Designing a minibinder for a Planktothrix WD40 repeat protein

The surface this binder covers is mostly loops, where acidic aspartates lie among phenylalanines, histidines and a tryptophan. It belongs to a putative WD40 repeat-containing protein from Planktothrix, and the 63-residue minibinder meets it with two helices.

Target sequence: MGVGTRRLNCGMYTAKGKIATLTGHSDFVRSVAFSPDGRTSASGSDDNTIKLWDVQKQQQIATLTGHSHFVRSEAFTPDGRTSASGSDDNTIKLWDVQKQQQIATLTGHSHFVRSVAFSPDGRTLASGSLDTTIKLWDVQSQGQIATLTGHSDVVYSVAFSPDGRTLASGSWDTTIKLWKRQ

Starting binder: DEERKVYDHFRTQSEEDSRNYRKAAKGAGGEEKQRLLAQLLQSLSALSQQYLEDLAEARRAAQ

Here is the predicted structure of the unmutated complex.
Amino acid sequence: MGVGTRRLNCGMYTAKGKIATLTGHSDFVRSVAFSPDGRTSASGSDDNTIKLWDVQKQQQIATLTGHSHFVRSEAFTPDGRTSASGSDDNTIKLWDVQKQQQIATLTGHSHFVRSVAFSPDGRTLASGSLDTTIKLWDVQSQGQIATLTGHSDVVYSVAFSPDGRTLASGSWDTTIKLWKRQ
Amino acid sequence: DEERKVYDHFRTQSEEDSRNYRKAAKGAGGEEKQRLLAQLLQSLSALSQQYLEDLAEARRAAQ
Repeated sequence: MGVGTRRLNCGMYTAKGKIATLTGHSDFVRSVAFSPDGRTSASGSDDNTIKLWDVQKQQQIATLTGHSHFVRSEAFTPDGRTSASGSDDNTIKLWDVQKQQQIATLTGHSHFVRSVAFSPDGRTLASGSLDTTIKLWDVQSQGQIATLTGHSDVVYSVAFSPDGRTLASGSWDTTIKLWKRQ
Repeated sequence: DEERKVYDHFRTQSEEDSRNYRKAAKGAGGEEKQRLLAQLLQSLSALSQQYLEDLAEARRAAQ
């Protein structure tokens, strides 16, 4: 073990560790996510698109079009086959990663969708919105399961616990709420 | 170029409206905060709709 005061090799990210710059979006990139195997990345942008990237080859695989406004959030299912995007067009879209095609549009939020997350088993999607709600969606049926109300301001972030039993939501109401699966 | 101007206008206005809401909502009571939030959402919806219309117009003009 080194002398304890040097931290360059202990997982610090520095400019010397940069391996690539991926260009192609024509506007701000607001969100990035990796597929679970780390081989694919998705980026969501104010150019209304998602781009998929081959991480090893450091090149664009696809542009996913269909949203009519800024794409703010991305997530992959645990098997990496499906991705979700949340948008300022008030919708969520589901995408087949391999075919690079839209599977579904999930409608129901009455304002911008700023955060999406899949449960660890990949069966449930959670979405947080400027409409102050969280919605839960069945991934297979593509139907809304529930609307979680209680936040008094914009819901900007949602995340599942690793066991999938708890959902956390963060809001401009300055609170975090924890929601139990029943 | 025209698409960039349309985008920049929308982004600037939406960020300003969000900032103004956060300033006004700080310290506001629950009912007043709800009114301010409704005003913000109404404004962002209108800006979003105008952006889509302006974007479509900019794309037609570029053809």

All structures and binding outcomes here are a model's predictions rather than measurements. Each variant is built from and compared with the reference, the best design so far.

1. What does Y51S do on the binder's second helix? Predicted affinity rises, and the variant becomes the reference. Tyr51 rests against target His69, whereas the smaller serine hydrogen-bonds to it. Binder Tyr7 also gains a hydrogen bond to target Asn48, binder Phe10 meets target Phe112, and binder Arg11 forms a salt bridge with target Asp46, so the benefit may come from a wider settling of the interface.

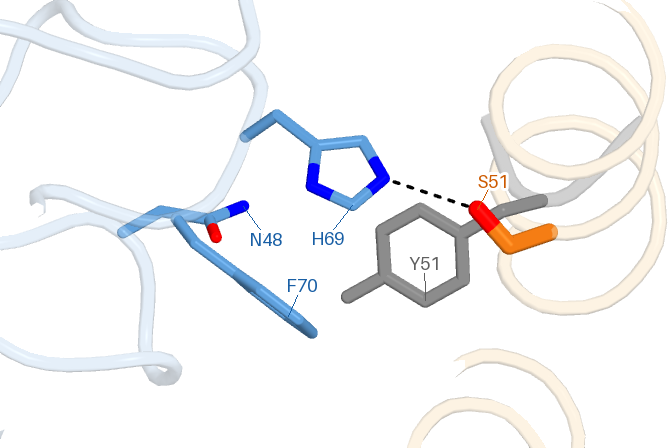
Y51S beside target Asn48, His69 and Phe70, with the old side chain gray, the new one orange and target residues blue. In every panel, a dashed line is a polar contact in that particular model; the text counts only contacts that most of the models share.

2. How does L41I, on the same helix, fare? It is expected to reduce affinity and is dropped. Binder Leu41 packs against target His111 and Leu130 and makes a backbone hydrogen bond to that histidine. The variant has no reliable placement, but isoleucine branches nearer the backbone and may fit this spot less well.

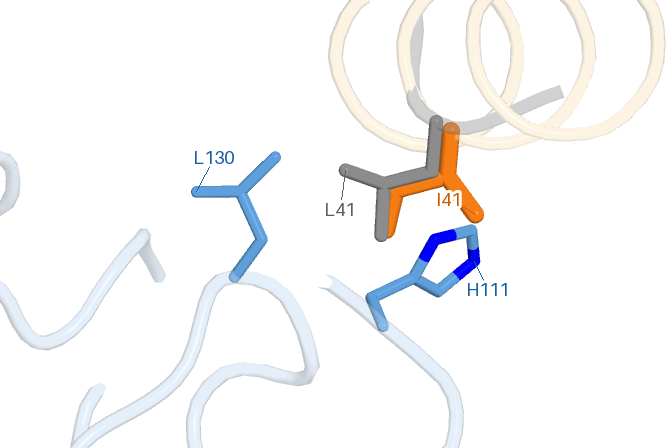
L41I with target His111 and Leu130.

3. What if R22F and K33R come together, one on each helix? The variant is less likely to bind, by the model, so the reference stands. Binder Arg22 only grazes target Trp172, while binder Lys33 hydrogen-bonds to target Ser152 and forms a salt bridge with Asp153. Disturbing the lysine's bonds could be costly, but the new pose is uncertain and neither edit is isolated.

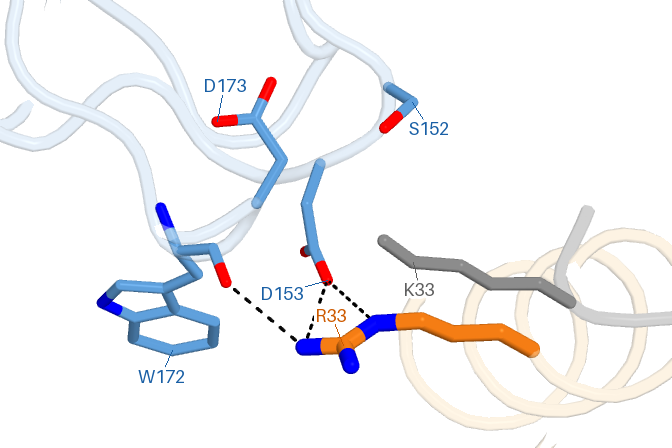
K33R with target Ser152, Asp153, Trp172 and Asp173.

4. What follows from L44Q on the second helix? Predicted affinity falls, and leucine stays. Both side chains contact target His111 and Phe112, but polar glutamine probably suits those rings less. Elsewhere, binder Glu15 gains a salt bridge to target Arg30, while binder Asp8 nears the like-charged target Asp27 and binder Gln34 loses a hydrogen bond to the backbone of target Ser152.

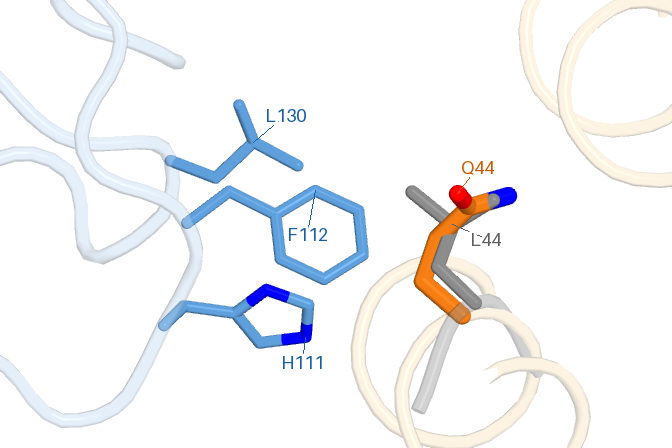
L44Q with target His111, Phe112 and Leu130.

5. What happens when R11I accompanies K33R? Predicted affinity falls sharply, and neither is kept. Arg11, on the binder's first helix, pairs with target Asp27 and Asp46 and lies against Phe28 and Phe70, though near the positive Arg30. Isoleucine cannot form salt bridges, a plausible cost, but binder Lys33 changes too and the model cannot place the variant with confidence.

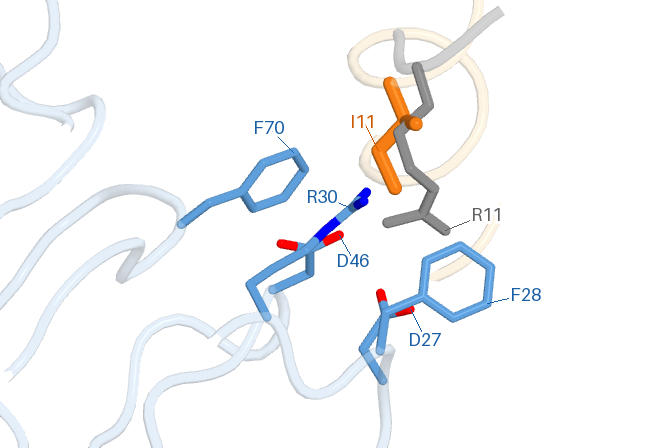
R11I with target Asp27, Phe28, Arg30, Asp46 and Phe70.

6. How do R4D and S18L, both on the first helix, compare with the reference? They are expected to reduce affinity greatly and are discarded. Binder Arg4 forms a salt bridge with target Asp27 and touches Phe28, while binder Ser18 just brushes target Trp172. No dependable pose emerges. The new aspartate may repel Asp27, though the leucine could also contribute.

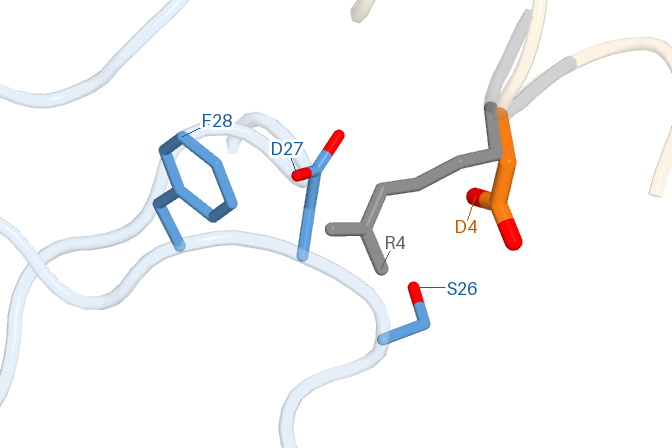
R4D laid onto the earlier design's pose, with target Ser26, Asp27 and Phe28.

7. What comes of Y7G with L52Y? The variant is more likely to bind, by the model, and becomes the reference. On the binder's first helix, Tyr7 hydrogen-bonds to target Asn48 and leans on Phe70, whereas glycine only skims target Asp27 and Phe70. On the second, position 52 shifts its packing from target His69 to Ser68. These contacts do not readily explain the gain, and neither edit can take sole credit.

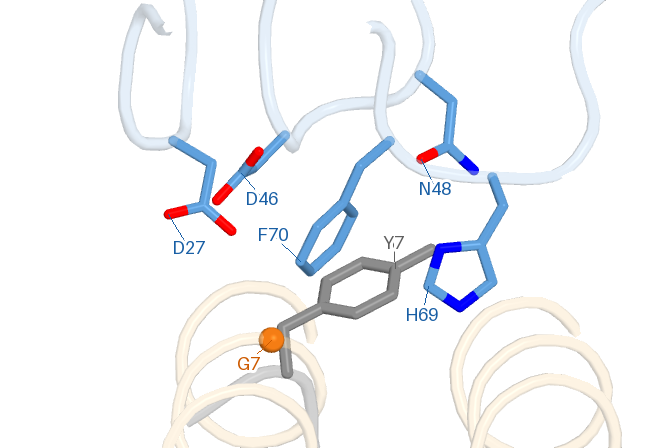
Y7G with target Asp27, Asp46, Asn48, His69 and Phe70.

8. What about L55R and R59P, toward the end of the second helix? Predicted affinity drops steeply, leaving the reference unchanged. Binder Leu55 scarcely reaches target Asn48, and binder Arg59 has no lasting target contact. The variant's pose is unresolved. Proline may disrupt the helix, although its effect cannot be separated from that of L55R.

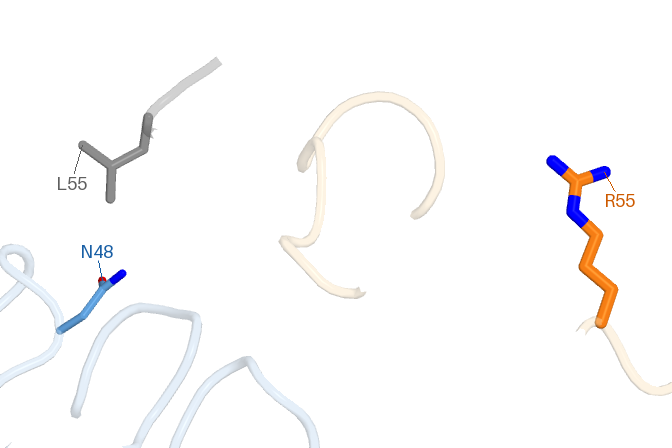
L55R laid onto the earlier design's pose, with target Asn48.

9. What does D17L do on the first helix? By the model, it makes binding far less likely, so aspartate is retained. Binder Asp17 has no consistent partner on the target and the variant cannot be placed reliably, so contacts leave this result unexplained.

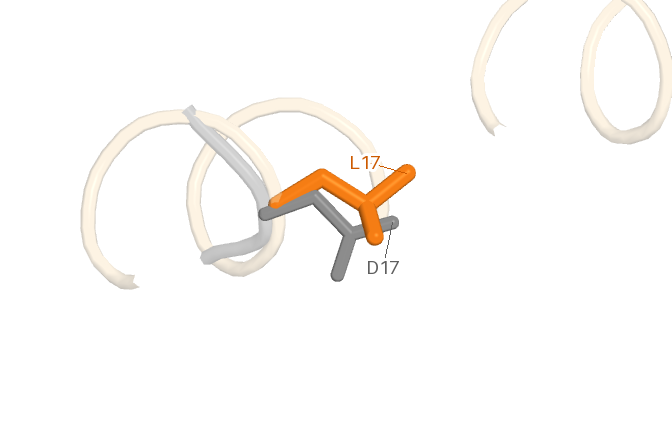
D17L laid onto the earlier design's pose, with no target residue close enough to draw.

10. How does R4E fare alone? It is expected to reduce affinity and is set aside. Binder Arg4's salt bridge to target Asp27 disappears, and glutamate finds no stable contact in its place. As the variant containing R4D also suggests, this acidic loop seems to prefer a positive partner.

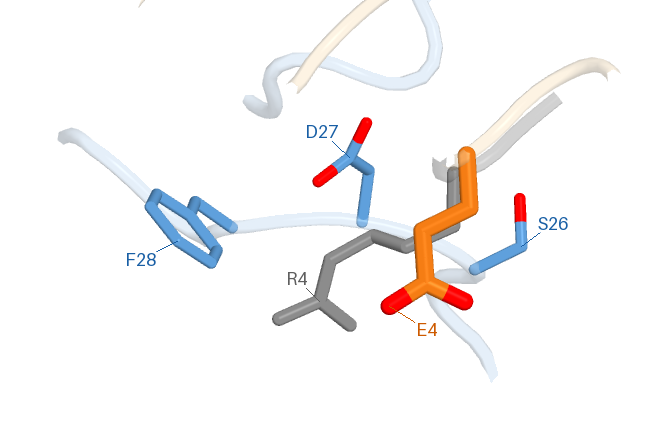
R4E with target Ser26, Asp27 and Phe28.

11. What if R11W and R22W put two tryptophans on the first helix? Predicted affinity falls a long way, and both arginines stay. In the reference, binder Arg22 lies against target Trp172 and binder Arg11 bridges target Asp27 and Asp46. Bulky, neutral tryptophan cannot replace that charge pairing, but the pose is uncertain and either edit may contribute.

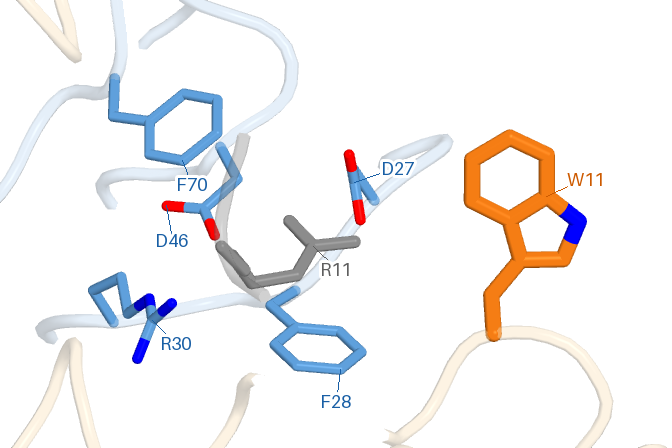
R11W laid onto the earlier design's pose, with target Asp27, Phe28, Arg30, Asp46 and Phe70.

12. What results from R11I with L41R? The pair is expected to reduce affinity severely and is not kept. It removes the binder's charge facing target Asp27 and Asp46 and adds one beside target His111 and the nonpolar Leu130. Both look like chemical mismatches, though there is no trustworthy pose to confirm this.

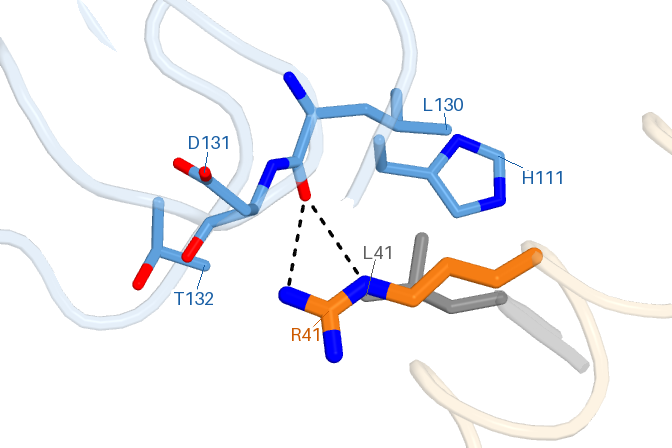
L41R with target His111, Leu130, Asp131 and Thr132.

13. What is the effect of Y21I on the first helix? The variant is much less likely to bind, by the model, and the reference holds. Binder Tyr21 packs against target Trp172 and Asp153 and hydrogen-bonds to the aspartate. Isoleucine has neither ring nor hydroxyl, which may be why no convincing placement appears.

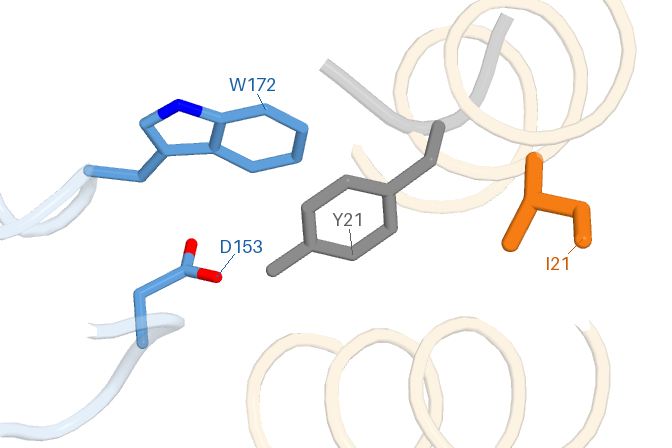
Y21I laid onto the earlier design's pose, with target Asp153 and Trp172.

14. Where does L41S lead? Predicted affinity falls, so leucine remains. Serine preserves the backbone hydrogen bond to target His111 but gives up the packing against it and Leu130, and binder Leu44 loses touch with His111 too. Taken with L41I, this suggests that both leucine's nonpolar bulk and its shape matter.

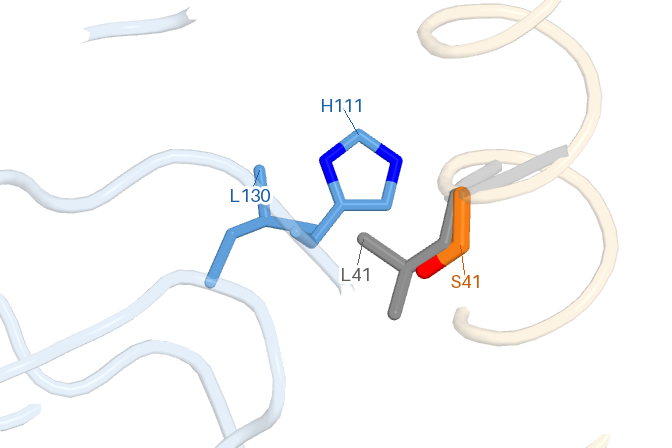
L41S with target His111 and Leu130.

15. What do E2Q and S51Y do together? They are expected to enhance affinity greatly, giving a new reference. Binder position 2 has no steady target partner before or after. Binder Ser51 now hardly reaches target His69, while the restored tyrosine packs against His69 and Phe70 and hydrogen-bonds to target Asn48. Binder Tyr52 gains contact with His69, and binder Ser48 leaves target Phe112. The contacts point to S51Y, though it is not isolated. The contrast with the first variant may reflect context: with binder Tyr7 gone, Tyr51 can take over its partners.

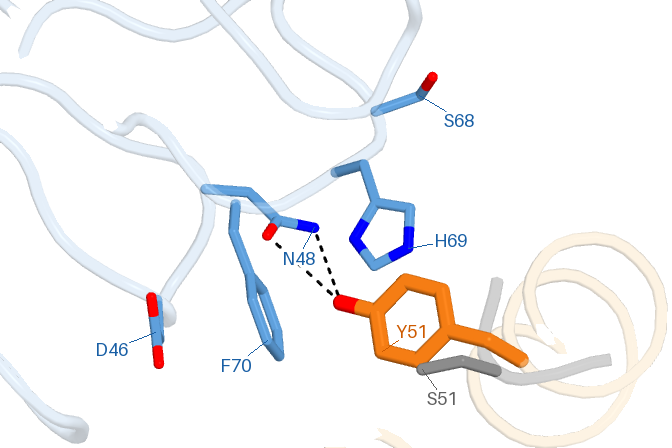
S51Y with target Asp46, Asn48, Ser68, His69 and Phe70.

16. How do R11I and L41R behave on this reference? Predicted affinity again falls sharply, and both are rejected. Binder Ile11 touches target Phe28 and Phe70 but lacks the salt bridges to Asp27 and Asp46. Binder Arg41 keeps the contacts with target His111 but loses Leu130, and binder Arg4 stops packing against target Asp27. Lost charge pairing and lost nonpolar contact may both count.

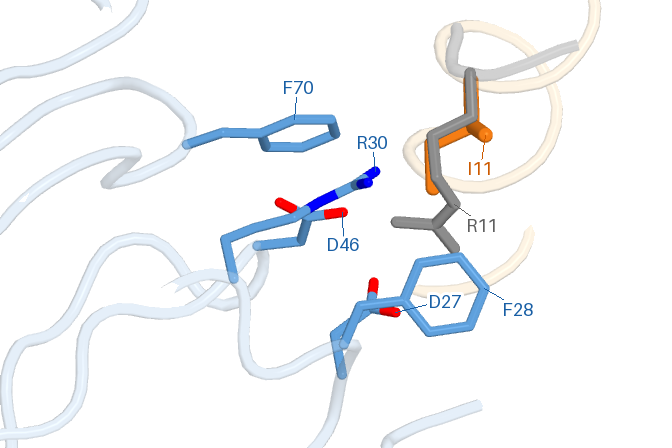
R11I with target Asp27, Phe28, Arg30, Asp46 and Phe70.

The best design is variant 15, which differs from the start by E2Q, Y7G and L52Y. By the model, it is far more likely to bind than the starting design, and its interface is confidently predicted.

Final binder: DQERKVGDHFRTQSEEDSRNYRKAAKGAGGEEKQRLLAQLLQSLSALSQQYYEDLAEARRAAQ

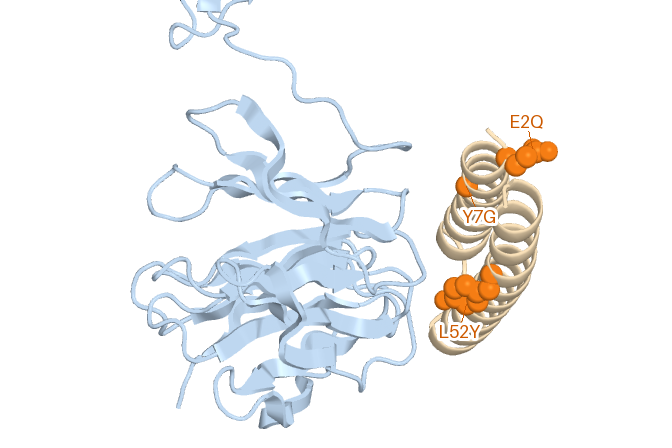
The final complex, with the target pale blue, the binder pale orange and side chains that differ from the start as orange spheres.

Against this target, the predictions favor positive side chains opposite its aspartates: binder Arg4 at Asp27, Arg11 at Asp27 and Asp46, and Lys33 at Asp153. They favor leucines at binder positions 41 and 44 for the target's His111, Phe112 and Leu130, and a tyrosine at 21 for its Asp153 and Trp172. Around target His69 and Phe70, the preferred arrangement uses the rings of binder Phe10, Tyr51 and Tyr52, with Tyr51 favored in a design that has glycine at 7.

The predictions argue against an acid at binder position 4, polar replacements at 41 or 44, isoleucine at 21 or 41, and leucine at 17, even though Asp17 has no steady target contact. Uncharged residues at 11, arginine at 33 and proline in the second helix also look unfavorable, but that evidence comes only from paired edits.